# Nanobody variants against a Streptomyces PucR helix-turn-helix protein

The target is a PucR C-terminal helix-turn-helix domain-containing protein from Streptomyces.

Target sequence: MTAPTSLNTALAQARHALAAAPAPAPPVAGLRDLGGLALLLAGVPADVRDVYRTTVLGPLPGAGRGSGAMLLETLEVFLAHDCSWTRTAEALHIHVNTVHYRVERIEVLTGRDLSRPDDRVDLRAALLCR

Starting nanobody, numbered sequentially rather than by an antibody scheme: QVQLVESGGALVQPGGSLRLSCAASGFTVSSNSMRWYRQAPGKEREWVAGILRNTDFTKYEDSVKGRFTISRDDARNTVYLQMNSLKPEDTAVYYCAKLELADSDHPTAYWGQGTQVTVSS

Folding the sequences together gives this model.
């Protein structure tokens, strides 16, 4: 869950909001369970989500002449397919070498390493904060 | 002038290990994204591993993850590919490549001549 202080703060605020509403918490909150993370982040104030998103994604959304949207889509699909090069390429209808080039550009722009679980969590959470 | 010279390819038995080297000149390997590709007979050249410029971030194609390790030695201006637990399907010509990062899906790449790795009993 969520040293980048903004992620920890956002996660703490979301956990506090969920605990203050005494509905049963869903038991499934894994890295692959975007439903649980989305529920957690829904309790975070919008301005906190905006700061976190901007901090984590950096210049990625505004990258070169509209390529930011393409890179964001590639990132979303890559994370959704468990970082599978081949399944991402199939889903986007592009060559697998292009997926590798785009992931490298994403890592350059965000400073995040998609082979690291902590960085994948941050990127998934930031995409949900859009 | 950019030059890349791969070496270290050999005939090895399944389960064996091999270290490939890519000696670079005309640029600094640490300031550039460096990659290994391979091409088996009758197949497209495929990406194997990469190391991101100015970092130690590494990525691997799924079939080699856990068996291959890309690294670089800035003092020797050289990139390595350590290949362990080699399988017959790893048989290919291995190419080192320097990528010029650009805003396109088709970055400019500089290639070496390749080094042959053959895995058979």
């Amino acid at each position: 869950m969520t040293a980048p202080t903004s992620l920890n703060t956002a996660l703490a605020q979301a956990r506090h909001a969920l605990a203050a509403a005494p509905a049963p918490a869903p038991p499934v909150a894994g890295l692959r369970d975007l439903g649980g993370l989305a529920l957690l982040l829904a309790g975070v104030p919008a301005d906190v989500r905006d700061v976190y998103r901007t901090t984590v994604l950096g210049p990625l959304p505004g990258a070169g002449r509209g390529s930011g949207a393409m890179l964001l889509e590639t990132l979303e699909v890559f994370l959704a397919h468990d970082c599978s090069w081949t399944r991402t390429a199939e889903a986007l209808h592009i060559h697998v070498n292009t997926v590798h080039y785009r992931v490298e550009r994403i890592e350059v722009l965000t400073g995040r390493d998609l082979s690291r679980p902590d960085d994948r969590v941050d990127l998934r959470a930031a995409l949900l904060c859009r | 002038q950019v030059q890349l010279v791969e070496s270290g390819g050999a005939l090895v038995q399944p389960g064996g290990s091999l270290r490939l080297s890519c000696a670079a000149s005309g640029f600094t390997v640490s300031s550039n994204s460096m990659r290994w590709y391979r091409q088996a007979p009758g197949k497209e050249r495929e990406w194997v591993a990469g190391i991101l410029r100015n970092t130690d971030f590494t990525k691997y194609e799924d079939s080699v993850k856990g068996r291959f390790t890309i690294s670089r030695d800035d003092a020797r201006n050289t990139v390595y590919l350590q290949m362990n637990s080699l399988k017959p399907e790893d048989t290919a010509v291995y190419y080192c490549a320097k990528l010029e990062l650009a805003d396109s899906d088709h970055p400019t790449a500089y290639w070496g001549q390749g080094t042959q790795v053959t895995v058979s009993s």

All structures and effects on binding described here are computed by a model, not measured.

1. Given R35K+D105Y, the model expects weaker binding than for the starting design, which stays the parent sequence. In the parent, binder Arg35 forms a salt bridge with target Glu104, hydrogen-bonds to the backbone of target His100, and lies against that residue and Tyr101. Binder Asp105 touches target Thr98 and pairs with Arg102. The variant cannot be placed reliably on the target. Lysine lacks arginine's broad hydrogen-bonding head and tyrosine lacks aspartate's charge, so either mutation could be responsible.

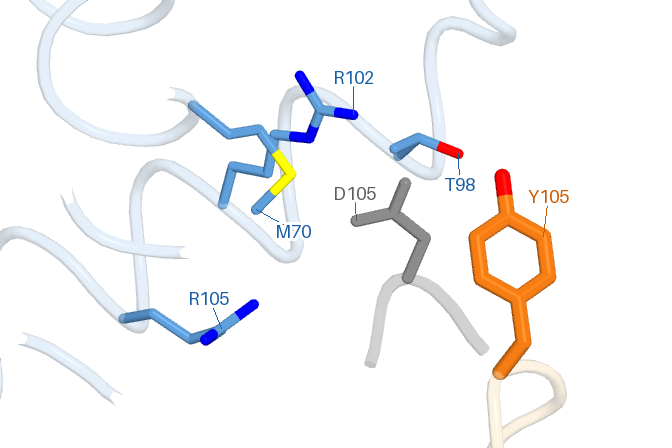
D105Y laid onto the parent's pose near target Thr98 and Arg102, with the old side chain gray, the new one orange and target residues blue. Dashes in these pictures mark polar contacts in a single prediction; the text counts only contacts that most of the models share.

2. The S33K+D103I variant's predicted affinity is lower than that of the parent sequence. Binder Ser33 normally hydrogen-bonds to target Glu104, and binder Asp103 forms a salt bridge with target Arg105. No dependable structure emerges for the variant. Lysine might complement a glutamate in charge yet be too long for a serine's place, while isoleucine cannot form a salt bridge. The two effects cannot be separated here.

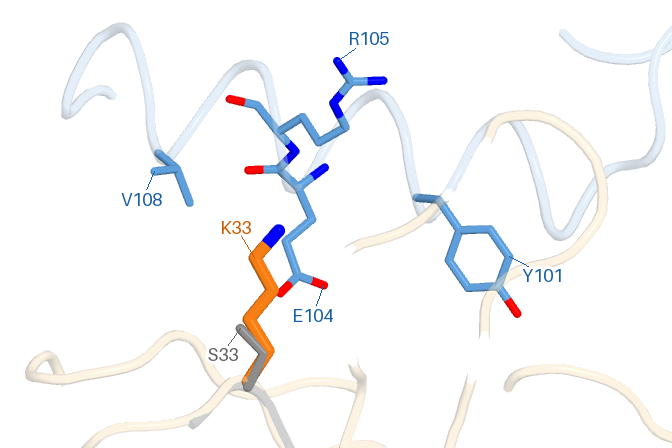
S33K laid onto the parent's pose, with target Tyr101, Glu104, Arg105 and Val108.

3. Here D105I is evaluated, and the result is a predicted looser binder than the parent sequence. The new contacts are uncertain, but this single mutation shows that binder Asp105 matters in its own right. A likely reason is that a hydrocarbon side chain offers nothing to the positive charge of target Arg102.

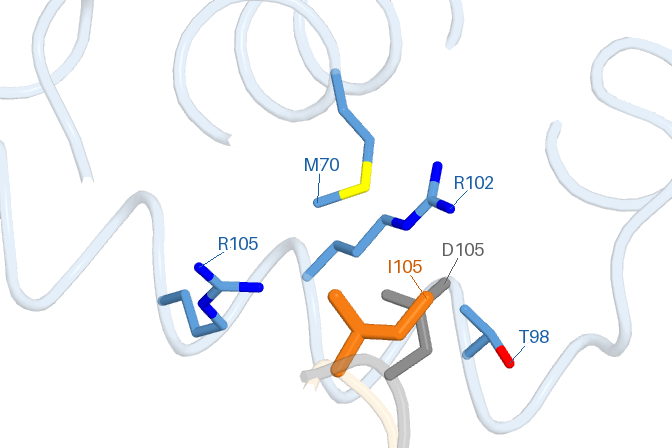
D105I superimposed on the parent's pose, with target Met70, Thr98, Arg102 and Arg105.

4. For F57I+A102S, the prediction is binding about level with the parent sequence, and neither mutation is kept. Binder Phe57 spreads across target Glu107, Gly111, Arg112 and Asp113, whereas isoleucine reaches only Asp113. Binder residue 102 goes from grazing target Arg105 to making a backbone hydrogen bond with it. Elsewhere, binder Trp47 gains a backbone hydrogen bond with target Asn97, binder Asp103 meets target Gly64, and binder Lys59 leaves target Leu114. Gains and losses may simply cancel.

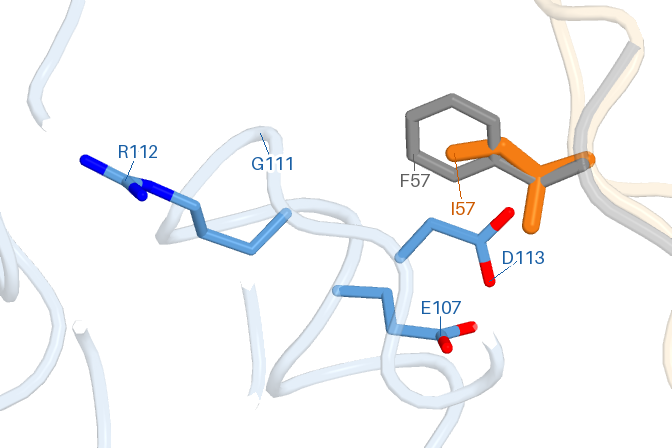
F57I beside target Glu107, Gly111, Arg112 and Asp113.

5. With D105E, the model expects diminished binding relative to the parent sequence. Glutamate keeps the negative charge and adds just one methylene group, yet the model no longer settles on a bound arrangement. Charge alone therefore seems insufficient: aspartate's shorter reach may be what lets it both rest on target Thr98 and pair with Arg102.

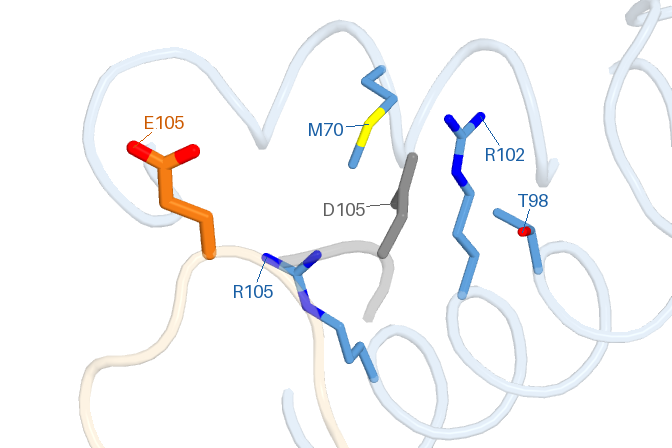
D105E overlaid on the parent's pose, with target Met70, Thr98, Arg102 and Arg105.

6. The computed affinity of F57I+K59I appears lower than that of the parent sequence. Binder Lys59 lies along target Trp85, Leu114 and Ser115 and forms salt bridges with Glu107 and Asp113, both also touched by binder Phe57. The variant's placement is unreliable. Because F57I is tolerated in variant 4, suspicion falls on the loss of lysine's charge, although K59I is not tested alone.

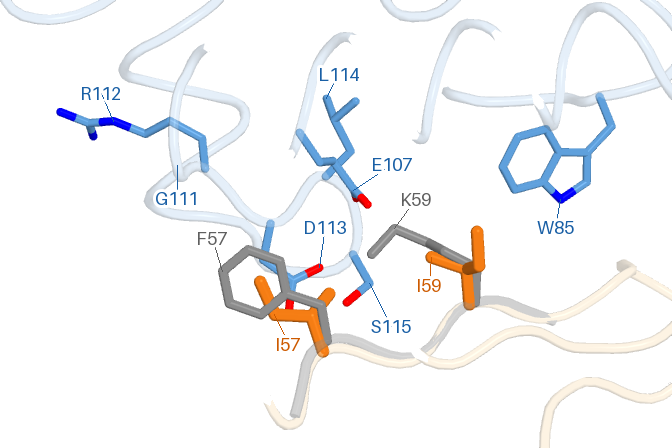
F57I+K59I laid onto the parent's pose, with target Trp85, Glu107 and Gly111 through Ser115.

7. The mutation under evaluation is L101N, and it yields a predicted tighter binder, which becomes the parent sequence. Binder Leu101 presses against target Glu104, while asparagine makes no lasting contact with the target. A contact, then, is not automatically a benefit. Plausibly a bulky nonpolar group fits this partly charged surface poorly, and a polar one can remain comfortably in water.

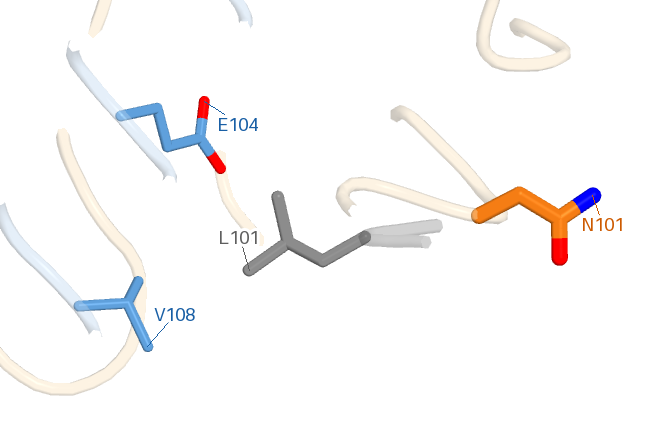
L101N beside target Glu104 and Val108.

8. For L52T, the prediction is greatly improved binding, and the mutation joins L101N in the parent sequence. Binder Leu52 sits against target Glu104, Glu107 and Val108. Threonine keeps the Glu104 contact and hydrogen-bonds to Glu107, although binder Tyr37 loses a hydrogen bond to target Tyr101. A smaller, polar side chain probably suits a spot flanked by glutamates, whose charges are costly to cover with hydrocarbon.

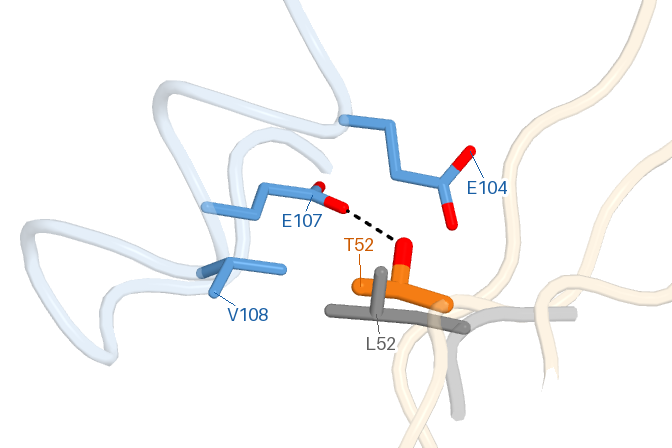
L52T among target Glu104, Glu107 and Val108.

9. Given P107I, the model expects much weaker binding than for the parent sequence. Binder Pro107 rests on target Tyr101, and with isoleucine there is no trustworthy complex to inspect. Proline packs well against aromatic rings and also restricts the backbone, so it may help shape CDR3, the nanobody's third binding loop, in a way that isoleucine cannot.

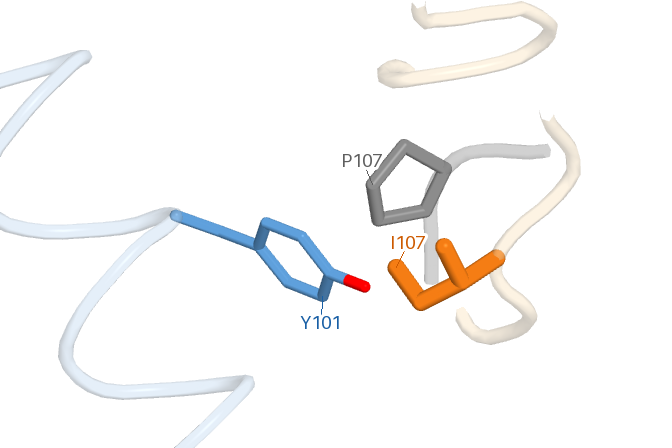
P107I superimposed on the parent's pose, with target Tyr101.

10. The R53P+A102L variant's predicted affinity is higher than that of the parent sequence, and both mutations are carried forward. Binder residue 53 contacts target Val108 as either arginine or proline. Binder Ala102 only brushes target Arg105, whereas Leu102 makes a backbone hydrogen bond with it and leans on target Glu104. Meanwhile, binder Thr52 loses its hydrogen bond to target Glu107. Added packing from leucine or a loop stiffened by proline could each explain the gain.

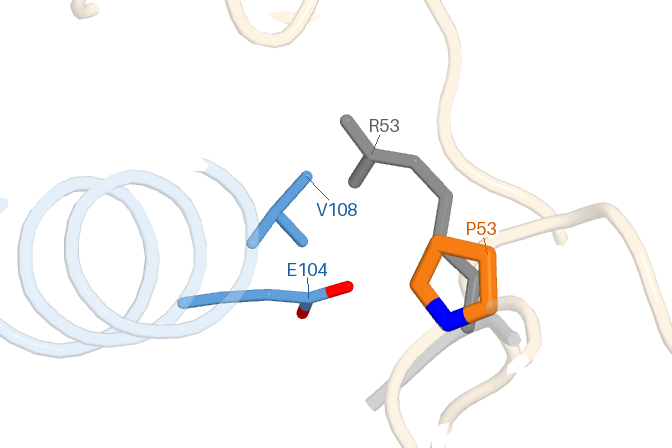
R53P beside target Glu104 and Val108.

11. Here N101L is evaluated, and the modelled binder is looser than the parent sequence, so Asn101 stays. The restored leucine finds target Val108, a seemingly suitable nonpolar partner. However, binder Arg35 loses both its packing and its hydrogen bond with target His100, and binder Asp103 loses the backbone hydrogen bond it now makes with target Arg105. As in variant 7, leucine's contact seems to cost more than it returns.

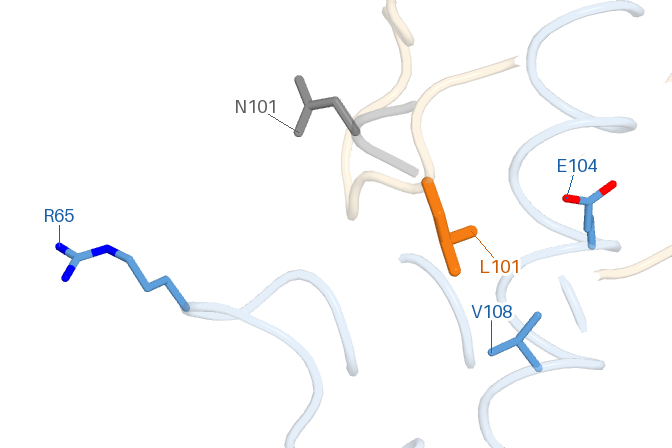
N101L with target Arg65, Glu104 and Val108.

12. For D103G, the prediction is binding far weaker than that of the parent sequence. Binder Asp103 holds target Arg105 through a backbone hydrogen bond, which glycine could in principle preserve, but the variant has no well-defined docking position. Glycine may make the loop too flexible, and it also removes a negative charge near the target's arginine.

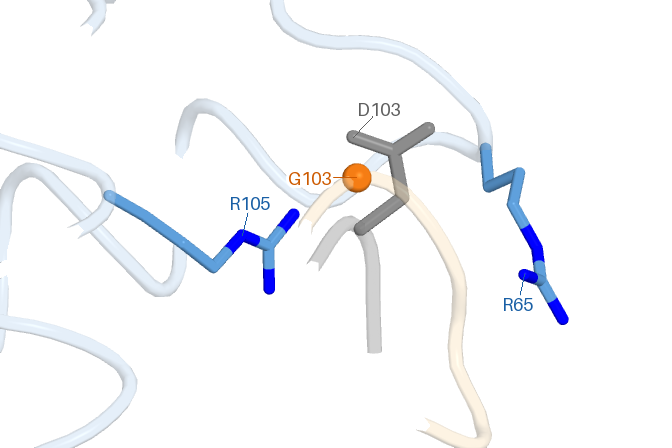
D103G overlaid on the parent's pose, with target Arg65 and Arg105.

13. With D105Q, the model expects poorer binding than for the parent sequence. Glutamine abandons target Thr98 and Arg102 and only skims Arg65 and Ser67. The loop's contacts rearrange: binder Leu102 and Ser104 gain backbone hydrogen bonds with target Tyr101, and binder Asp103 trades its backbone bond with target Arg105 for a salt bridge. Binder Arg35 also stops packing against target His100 and Tyr101. The new bonds apparently cannot replace aspartate's anchoring role.

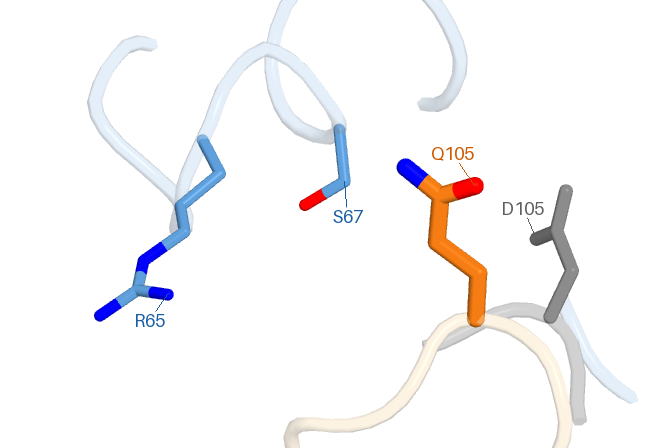
D105Q with the parent laid onto the variant's pose, near target Arg65 and Ser67.

14. The computed affinity of K59R+S104K is far below that of the parent sequence. Binder Lys59 normally bridges target Glu107 and Asp113, and binder Ser104 sits at the edge of target Arg105; the variant's contacts cannot be assigned with confidence. Arginine keeps the charge but may be too broad for lysine's site, while a lysine at 104 may be repelled by the target's arginine. Neither explanation is isolated.

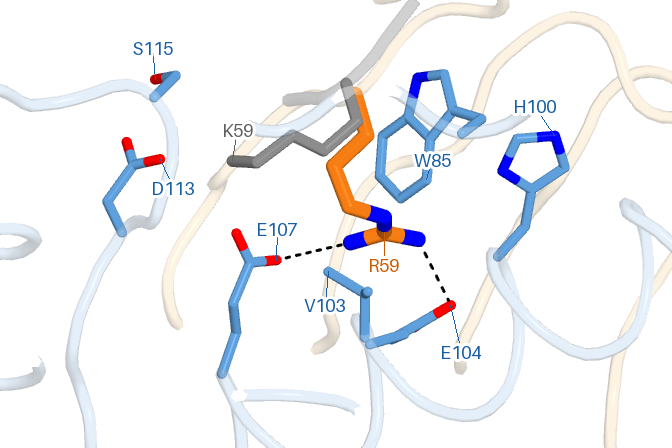
K59R with target residues including Trp85, Glu107, Asp113 and Ser115.

15. The mutation under evaluation is T52L, and it gives a predicted much looser binder than the parent sequence. Leucine touches target Glu107 as well as Glu104, but binder Phe57 loses Glu107, binder Pro53 loses target Val108, and binder Arg35 no longer packs against target His100. Threonine is thus preferred even without the hydrogen bond seen in variant 8, suggesting that its size and polarity let its neighbors seat properly.

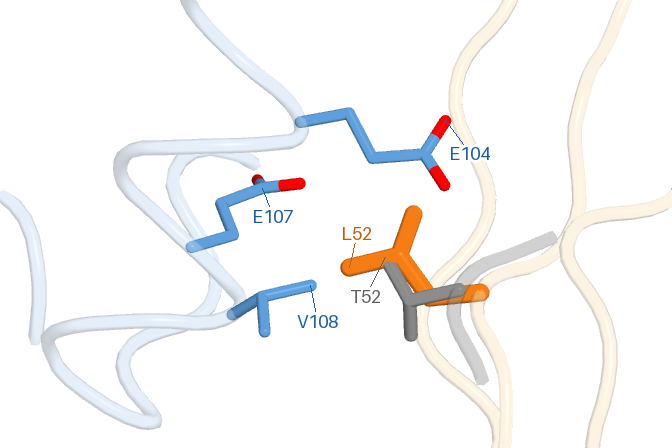
T52L among target Glu104, Glu107 and Val108.

16. For L102F+D105E, the prediction is weakened binding relative to the parent sequence. Binder Phe102 covers more than leucine does, touching target Tyr101, Glu104, Arg105 and Val108, and its backbone hydrogen bond moves from Arg105 to Tyr101. Binder Glu105, however, leaves target Thr98 and Arg102 and merely grazes Ser67, while binder Arg35 loses its packing against target His100. Variant 5 makes D105E the likelier cause, and phenylalanine's own effect remains unknown.

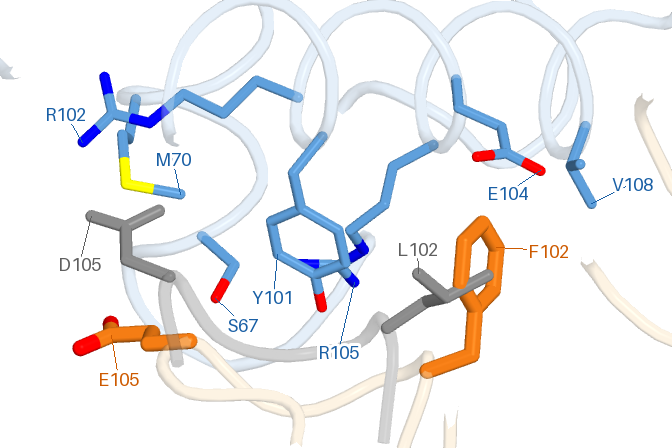
L102F+D105E with target residues including Ser67, Tyr101, Arg102, Glu104, Arg105 and Val108.

17. Given S104Q, the model expects sharply diminished binding compared with the parent sequence. Serine and glutamine alike scarcely reach target Arg105, so the local contacts do not explain the drop. The visible change is at binder Arg35, which loses its hydrogen bond and packing with target His100. The longer side chain may act indirectly, by shifting how the nanobody sits.

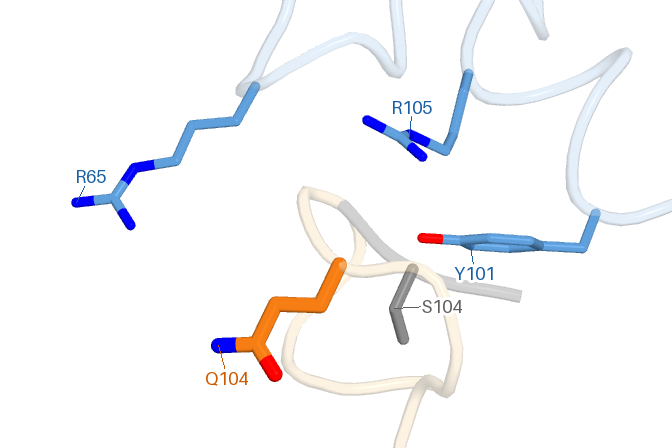
S104Q with target Arg65, Tyr101 and Arg105.

18. Here D103Y+P107I is evaluated, and the modelled binder is far looser than the parent sequence. Binder Tyr103 reaches target Leu109 but gives up the backbone hydrogen bond with Arg105. Binder Ile107 still touches target Tyr101, while binder Arg35 loses its packing against target His100. P107I alone is already very costly in variant 9, so tyrosine's share is unclear, and merely keeping contact with target Tyr101 seems insufficient.

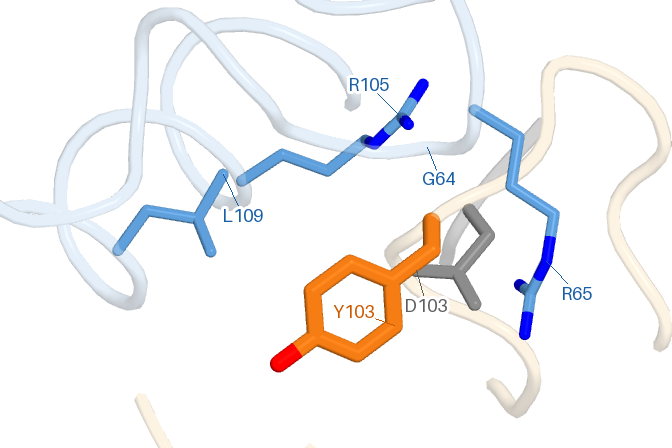
D103Y with target Gly64, Arg65, Arg105 and Leu109.

The best design overall is variant 10, which carries L52T+R53P+L101N+A102L and is predicted to bind far better than the starting nanobody, with a confidently modelled interface.

Final sequence: QVQLVESGGALVQPGGSLRLSCAASGFTVSSNSMRWYRQAPGKEREWVAGITPNTDFTKYEDSVKGRFTISRDDARNTVYLQMNSLKPEDTAVYYCAKLENLDSDHPTAYWGQGTQVTVSS

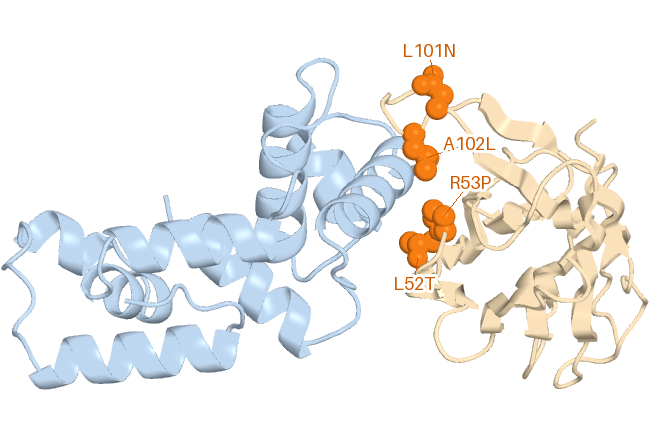
The whole final complex, with the target pale blue, the binder pale orange and side chains that differ from the start as orange spheres.

The predictions favor a binder that matches this target's charges with side chains of particular lengths. Binder Arg35 and Ser33 engage target Glu104, binder Lys59 pairs with target Glu107 and Asp113, and binder Asp105 pairs with target Arg102. Ring-shaped side chains supply much of the packing: binder Trp47 on target Trp85 and His100, binder Phe57 on the target's Gly111 to Asp113 loop, and binder Pro107, together with Leu99, on target Tyr101. Of these, only Asp105 and Pro107 are tested singly; the others rest on modelled contacts or paired mutations.

Around this core, the predictions favor small, polar threonine at binder position 52, asparagine over leucine at 101, aspartate at 103 and a compact serine at 104, with Pro53 and Leu102 supported as a pair. They disfavor leucine at 52, glycine at 103, isoleucine at 107 and every replacement tried for Asp105, even glutamate. They also argue against adding local contacts at the expense of binder Arg35's hold on target His100, whose erosion repeatedly accompanies weaker predicted binding.